Side-chain swaps in a minibinder against a BlaI/MecI/CopY family regulator

The target is a BlaI/MecI/CopY family transcriptional regulator from a Gemmatimonadales bacterium.

Target sequence: MNGLPEDVRTFLHQHVDSVEQLEVLLLLWRAPERGWTSEEVATAVYSHPSSVVRRLAMLLGQGLLREREPGCYQYAPRTADLHDTVTRLDHTYRERRVAVVTLIASKPIENVRAFSDAFRIRRKKEE

Starting binder: SKRKAILRLLMRELEEDYRQFLRWIDRMEREEDEDDEELYFEAKYIKRQFDEVMEDVRELLRRQ

Predicted starting complex, target first:
């Protein structure tokens, strides 16, 4: 996916493993002063609270959110550089939606190929 | 077997990723009112890639 900013590409590779995670992150980024429950997020992104709870926990552990009180999440990037990257990610997603989503989708494909290759190499050694 | 269980888990996760991608594509196609060349070609490419790796996993499962 040529043409995506390098910091956005690196961020997606490191932090975003699904379209759902992207949409949860950008939802909270758009309303940075608001605290959200997992139920409110799930409604807003047309998902289920059980899936969203996992996405929120991942984003919290990545230093992108803070928990204002238990179960109440708010966009709170640990550094200004991280915030700048998320801001650029939102702009990039609006301009190049397909390029962003295909980059995210390529991650599991590449992981399975690496796994399959390792599996086949092991089988050849056992012959 | 342990190898078969790992492969089945991998296949389930891959199928879920594929379903999420397909749902996103369907949403974009309904929201766009004309042919989007980037969407068309990239969706076709990624779908082919998913099909290939899923078949690889299926082949590995057949041998277990």

Every structure and outcome here reflects a computed prediction of the interface, and none comes from a measurement at the bench.

Round 1. R27->Y + E38->N + F50->M sends computed binding sharply down. In the starting binder, R27 on helix 1 forms a salt bridge with target E23, while on helix 2 E38 pairs with target R96 and F50 rests against target I109. The variant has no reliable placement on the target. Removing two charge pairs at once is a plausible cause, and the starting design remains the parent sequence.

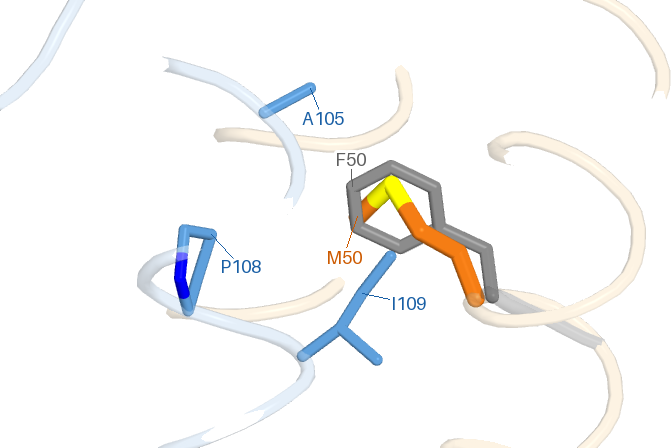
Binder F50->M is overlaid on the parent's pose near target A105, P108 and I109, with the old side chain gray, the new one orange and target residues blue. Dashes in these pictures mark polar contacts in a single prediction; the description keeps to bonds found in a majority of the models.

Round 2. With L7->P + L10->K + W24->F, computed binding falls steeply. The parent's two leucines on helix 1 cover target V112, F115 and F119, and its W24 lies among target V19, R97, V98 and V101 while hydrogen bonding to Y93. No dependable complex emerges. Proline may distort the helix, and phenylalanine cannot supply tryptophan's hydrogen bond.

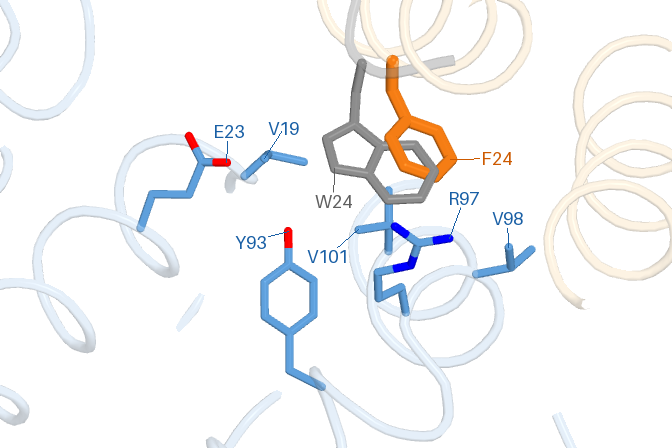
Binder W24->F is overlaid on the parent's pose among target V19, Y93, R97, V98 and V101.

Round 3. L10->W + M28->L + F50->M lowers computed binding. Binder W10 touches target N111 and V112 but leaves F115, L28 gives up methionine's contact with target R97, and M50 stays on target I109. Binder W24 also trades its hydrogen bond to target Y93 for one to E23. The lost packing may outweigh a new salt bridge between binder R23 and target E20.

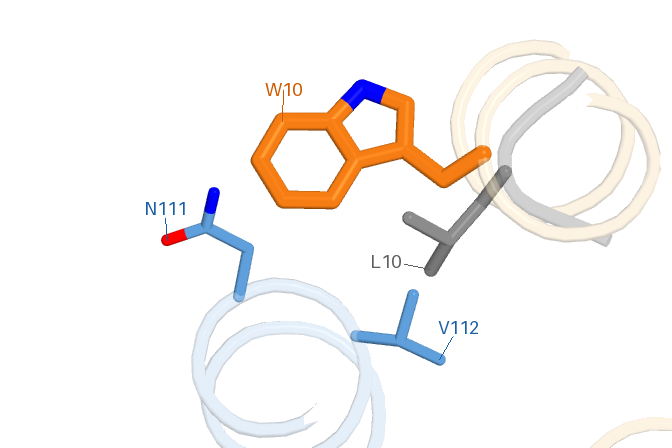
Binder L10->W is shown beside target N111 and V112, with the parent overlaid on the variant's pose.

Round 4. After L7->R + F21->L + E32->L, computed binding is far down. The swaps put a charge where binder L7 meets target F115 and F119, shrink the side chain covering target V101 and A105, and remove a loop salt bridge to target R97. Any of these could hurt, but the variant's position is too uncertain to tell which does.

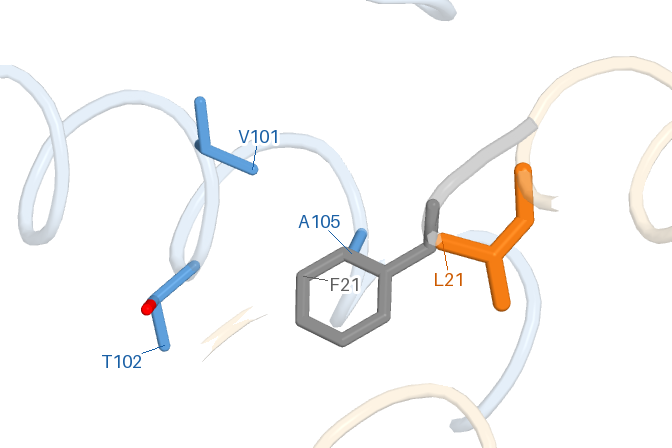
Binder F21->L is shown with target V101, T102 and A105.

Round 5. L10->E + M28->Y + E42->M takes computed binding down. The binder sits differently on the target. Its E10 only grazes target R113, where leucine covered V112 and F115, and its Y28 and M42 find no lasting partners in place of target R97 and V98. Glutamate probably suits the nonpolar patch poorly, though the changed pose makes the three effects hard to separate.

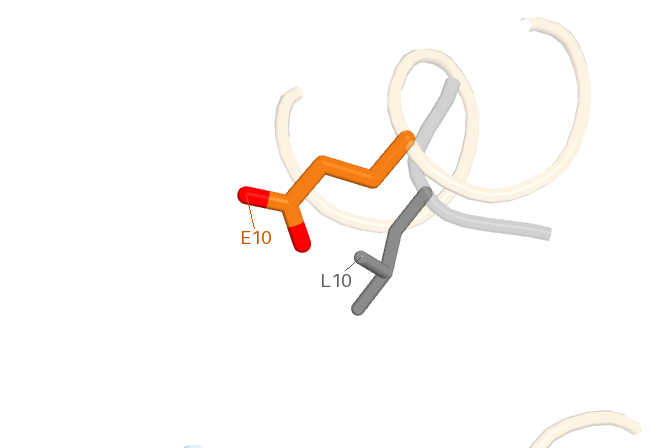
Binder L10->E is shown with the parent overlaid on the variant's pose and no target residue near enough to draw.

Round 6. F21->M + E42->Y + Q64->H brings a large drop in computed binding. Binder M21 keeps target V101 and A105 and adds V19, Y42 spreads from target V98 onto V101 and T102, and the terminal H64 hydrogen bonds to target R123. Elsewhere, binder L10 and I46 lose target V112 and T102, respectively. With gains at all three swapped sites, the contacts do not readily explain so large a fall.

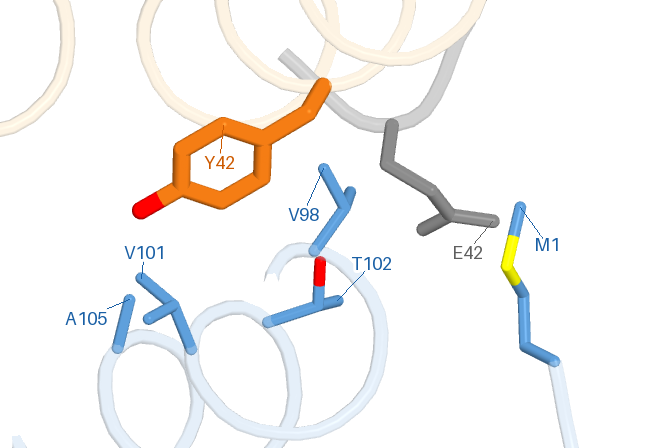
Binder E42->Y is shown with target V98, V101 and T102.

Round 7. For F21->N + E32->K + F50->L, computed binding goes down heavily, and no trustworthy pose is found. The binder loses the aromatic rings that cover target V101, A105 and I109, and its acidic partner for target R97 turns positive. Poorer nonpolar packing together with charge repulsion is a reasonable reading.

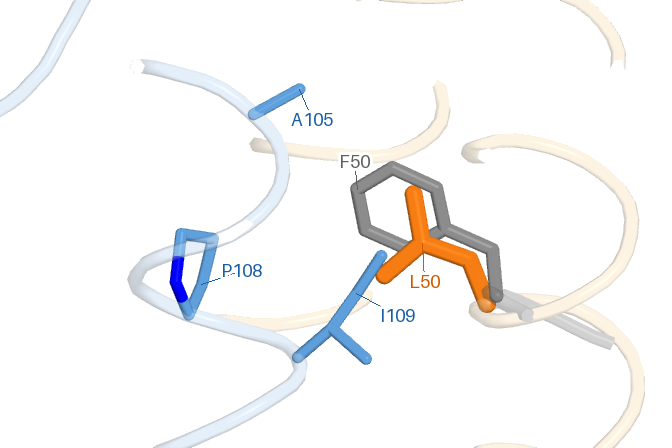
Binder F50->L is overlaid on the parent's pose near target A105, P108 and I109.

Round 8. R3->D + D17->H + Q64->V takes computed binding up. Binder R3, near the start of helix 1, sits close to the equally positive target R123, whereas D3 forms salt bridges with both R122 and R123 and still touches F119. Binder H17 keeps target P108 and adds S18, and V64 settles on target F119, which glutamine only brushed. Binder Q20 also gains hydrogen bonds to the target backbone at V19 and E20. Turning repulsion into attraction is an appealing explanation, but no swap is tested alone. All three carry forward as the new parent sequence.

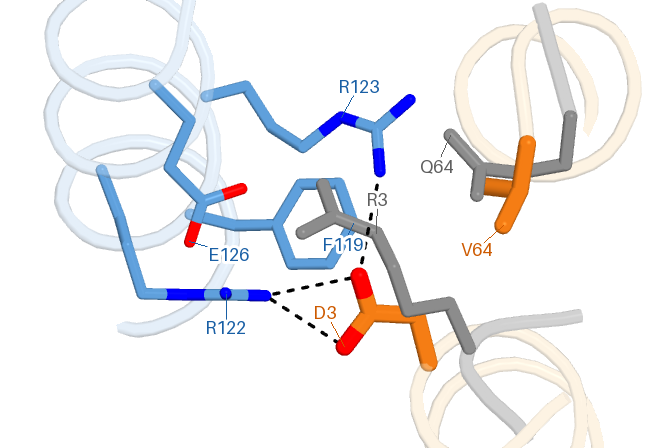
Binder R3->D + Q64->V is shown with target F119, R122, R123 and E126.

Round 9. With E31->R + Q49->R + D56->E, computed binding drops far below that of the new parent. Binder R31 loses a faint contact with target R97, and R49 stays on target I109 without glutamine's hydrogen bond to R113. Binder E56 keeps its charge yet loses aspartate's bonds to target S116 and R120, suggesting that length matters there. The added arginines may also be unwelcome beside the target's own.

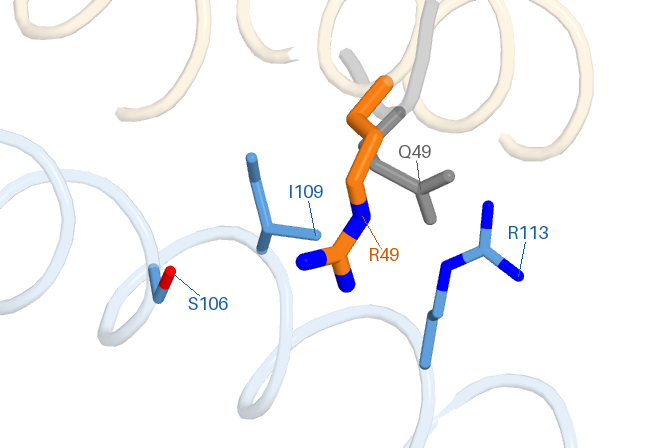
Binder Q49->R is shown with target S106, I109 and R113.

Round 10. E38->R + Q49->T + L60->A cuts computed binding severely. Along the parent's helix 2, E38 pairs with target R96, Q49 hydrogen bonds to target R113, and L60 lies against target S116, F119 and R120. The variant cannot be placed with confidence. One reversed charge and two shortened side chains probably loosen the helix's hold along its length.

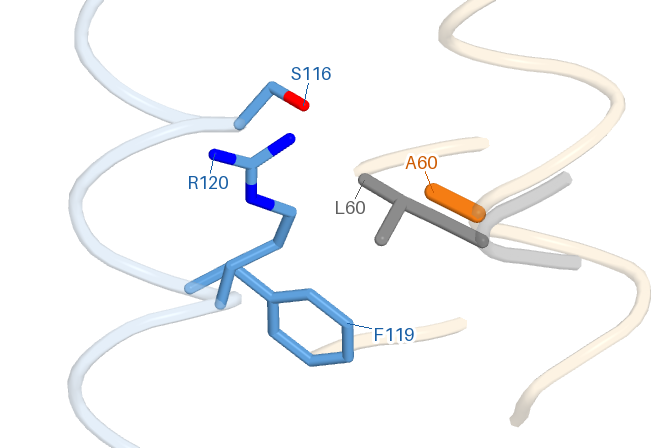
Binder L60->A is shown with target S116, F119 and R120.

Round 11. After M28->F + K47->E + D56->K, computed binding is sharply down. The pose shifts, with binder F28 touching target V98 as well as R97, while position 47 has no stable partner before or after. Binder K56 loses aspartate's salt bridge to target R120 and merely skims S116. A positive charge facing that arginine is the likeliest liability.

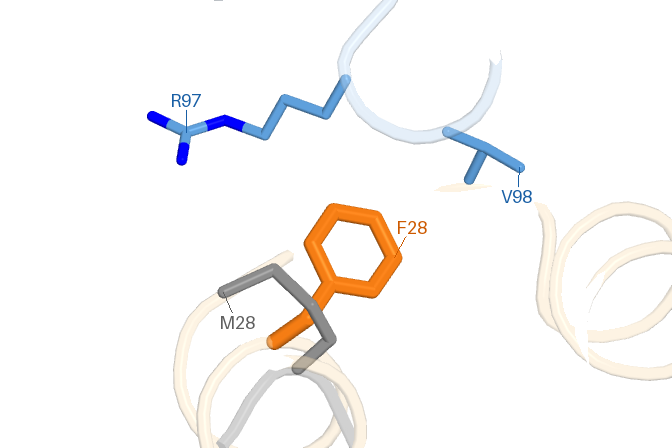
Binder M28->F is shown with target R97 and V98.

Round 12. Q20->M + R27->Q + E42->D leaves computed binding much lower, with no reliable complex to inspect. Methionine cannot reproduce the hydrogen bonds from binder Q20 to the target backbone at V19 and E20. Glutamine lacks the charge that pairs binder R27 with target E23, and D42 has less reach toward target V98. These losses may add up.

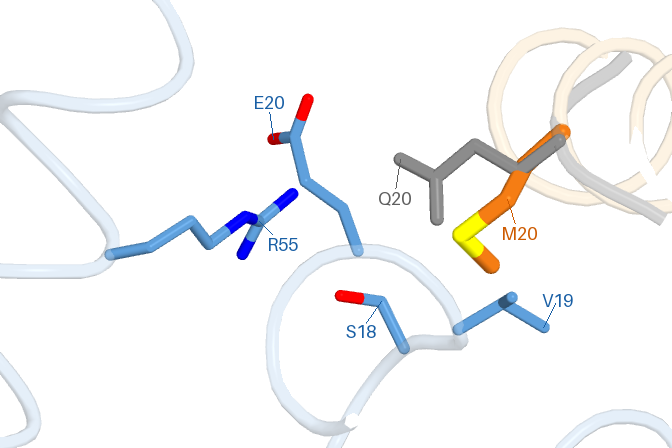
Binder Q20->M is overlaid on the parent's pose near target S18, V19, E20 and R55.

Round 13. With D3->A + R23->A + F50->E, computed binding plunges, and the binder's placement becomes uncertain. The parent's R23 hardly reaches target Y46, so the other swaps look more consequential. Binder A3 cannot form salt bridges with target R122 and R123, and E50 puts a charge where phenylalanine covered the nonpolar target A105 and I109.

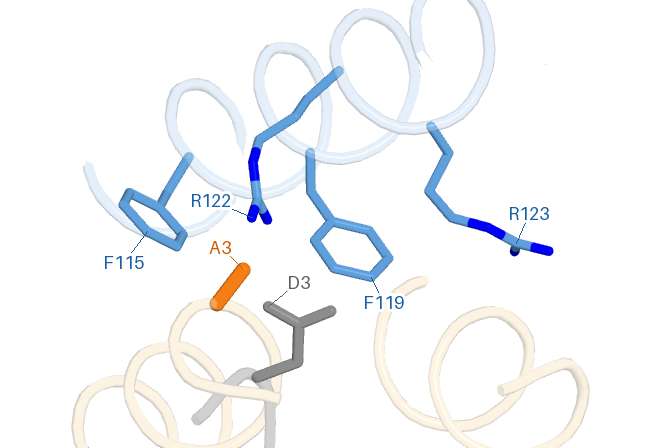
Binder D3->A is shown with target F115, F119, R122 and R123.

Round 14. H17->N + R23->V + L39->V drives computed binding far down. In the parent, H17 lies against target S18 and P108, R23 grazes target Y46, and L39 meets target V98. The variant yields no credible contacts to compare. Smaller side chains may pack less well, and valine, which branches close to the backbone, may destabilize both helices.

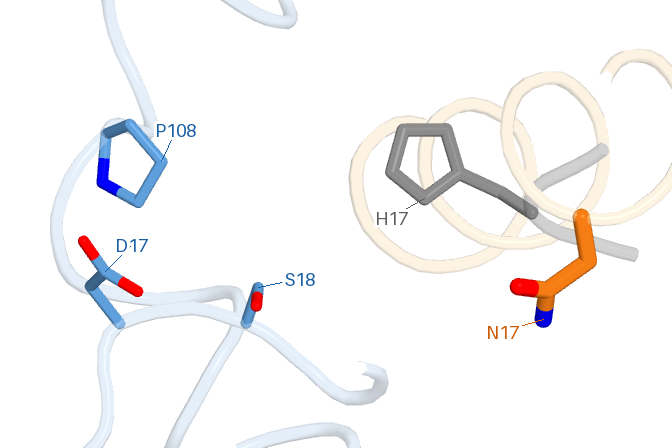
Binder H17->N is shown with target D17, S18 and P108.

Round 15. For D35->V + L39->D + I46->T, computed binding goes down by a wide margin. Binder D35, in the loop between the helices, has no lasting target contact in the parent, while L39 and I46 rest on target V98 and T102. Making both helix positions smaller and more polar could weaken that packing, and valine could alter the loop. Without a dependable pose, the cause stays open.

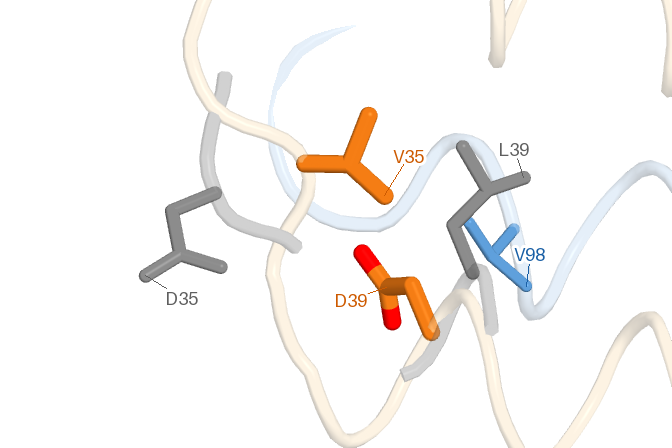
Binder L39->D + D35->V is overlaid on the parent's pose near target V98.

Round 16. L10->K + M28->F + L39->D raises computed binding. Binder K10 lies on target F115 as leucine did, presumably using the nonpolar stem of its side chain. Where M28 met only target R97, F28 covers R97, V98 and V101, with a backbone hydrogen bond to R97. Binder D39 keeps target V98, adds A99 and forms a salt bridge with R96. Binder D33 now leans on target R97, although Q20 loses its hydrogen bonds to the target backbone. Each swap has already appeared in a combination that fell steeply (rounds 2, 11 and 15), so either their companions caused those falls or the effects depend on context. The three carry forward together as the parent sequence.

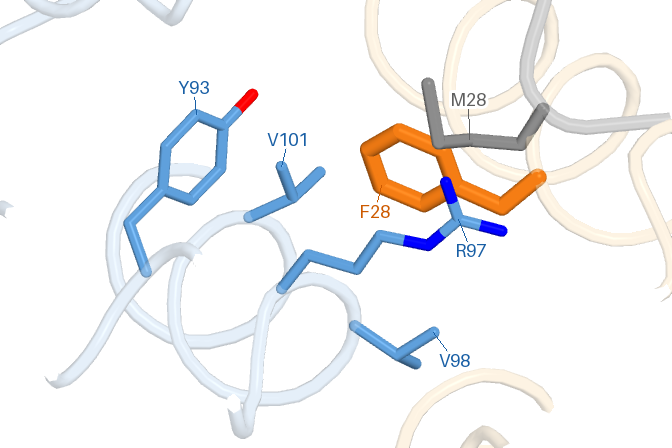
Binder M28->F is shown with target Y93, R97, V98 and V101.

Round 17. After I6->M + E42->M + D56->V, computed binding falls far below the updated parent's. In that parent, I6 touches target F115, E42 touches target M1, and D56 pairs with target R120. No pose of the variant is convincing. Valine cannot keep the salt bridge, which fits the falls seen with glutamate and lysine at binder position 56.

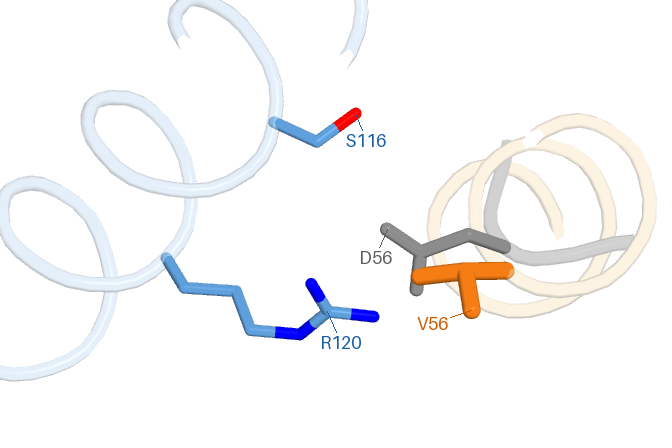
Binder D56->V is overlaid on the parent's pose near target S116 and R120.

Round 18. W24->F + A43->L + V53->E moves computed binding down. Binder L43 reaches target V98, and E53 leaves target I109 but gains a salt bridge with R113 and hydrogen bonds to S116 and the R113 backbone. Meanwhile, binder F24 moves from tryptophan's site on target V19 and E23 to R97 and V101, and binder F28 loses both its packing and its hydrogen bond with R97. The two rings may compete for one patch, at a cost the new polar contacts do not repay.

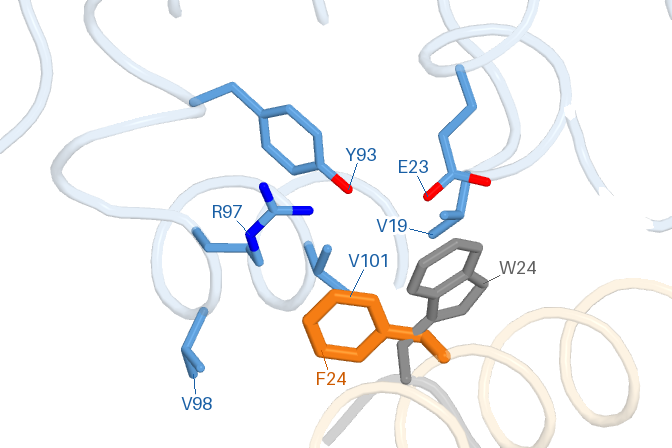
Binder W24->F is shown with target V19, E23, R97 and V101.

Round 19. With L14->M + E52->Q + E59->P, computed binding drops steeply. Binder M14 extends from target V112 onto P108 and I109, Q52 remains at the fringe of target R113, and P59 loses a faint contact with target R120. Far from these sites, target R97 loses its hydrogen bond with binder F28, its packing with D33 and its salt bridge with D35. Proline may disturb helix 2 and change how the whole binder sits. The parent sequence stands.

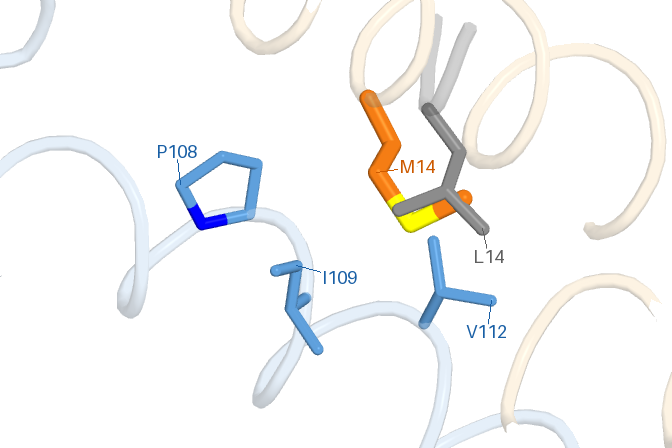
Binder L14->M is shown with target P108, I109 and V112.

The best design is the one from round 16, with computed binding far above that of the start. It carries R3->D + D17->H + Q64->V from round 8, together with L10->K + M28->F + L39->D.

Final binder: SKDKAILRLKMRELEEHYRQFLRWIDRFEREEDEDDEEDYFEAKYIKRQFDEVMEDVRELLRRV

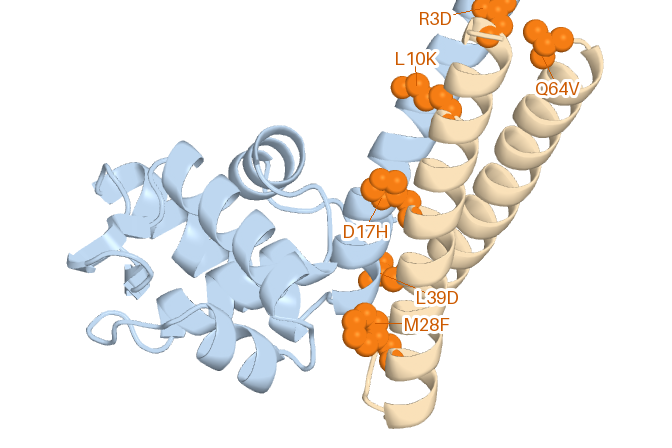
The whole final complex is shown with the target pale blue, the binder pale orange and side chains that differ from the start as orange spheres.

Against this target, the predictions favor a binder that covers a long, mostly nonpolar helical surface and places acids beside the arginines along it. Because every round changes three residues, the preferences at single positions are inferences. Aromatic side chains carry much of the packing: binder F21 and F28 span target R97 to A105, F50 covers target A105 and I109, and W24 meets target V19 and E23. Aliphatic residues continue the strip, with binder I46, V53 and L14 around target I109 and V112, and binder I6, L7, L60 and V64 around target F115 and F119. Binder H17 rests on target P108, and position 10 can meet target F115 with either leucine or lysine.

For polar contacts, the predictions favor binder D3 beside target R122 and R123, D39 beside target R96, and the E31, D33 and D35 cluster around target R97. They also favor the short acid D56 opposite target R120 and the neutral Q49 hydrogen bonding to target R113. They disfavor combinations that put positive charges opposite these arginines, remove the rings at binder positions 21 or 50, shrink W24, or insert proline into a helix. New contacts alone do not ensure higher computed binding, especially when existing ones are lost elsewhere.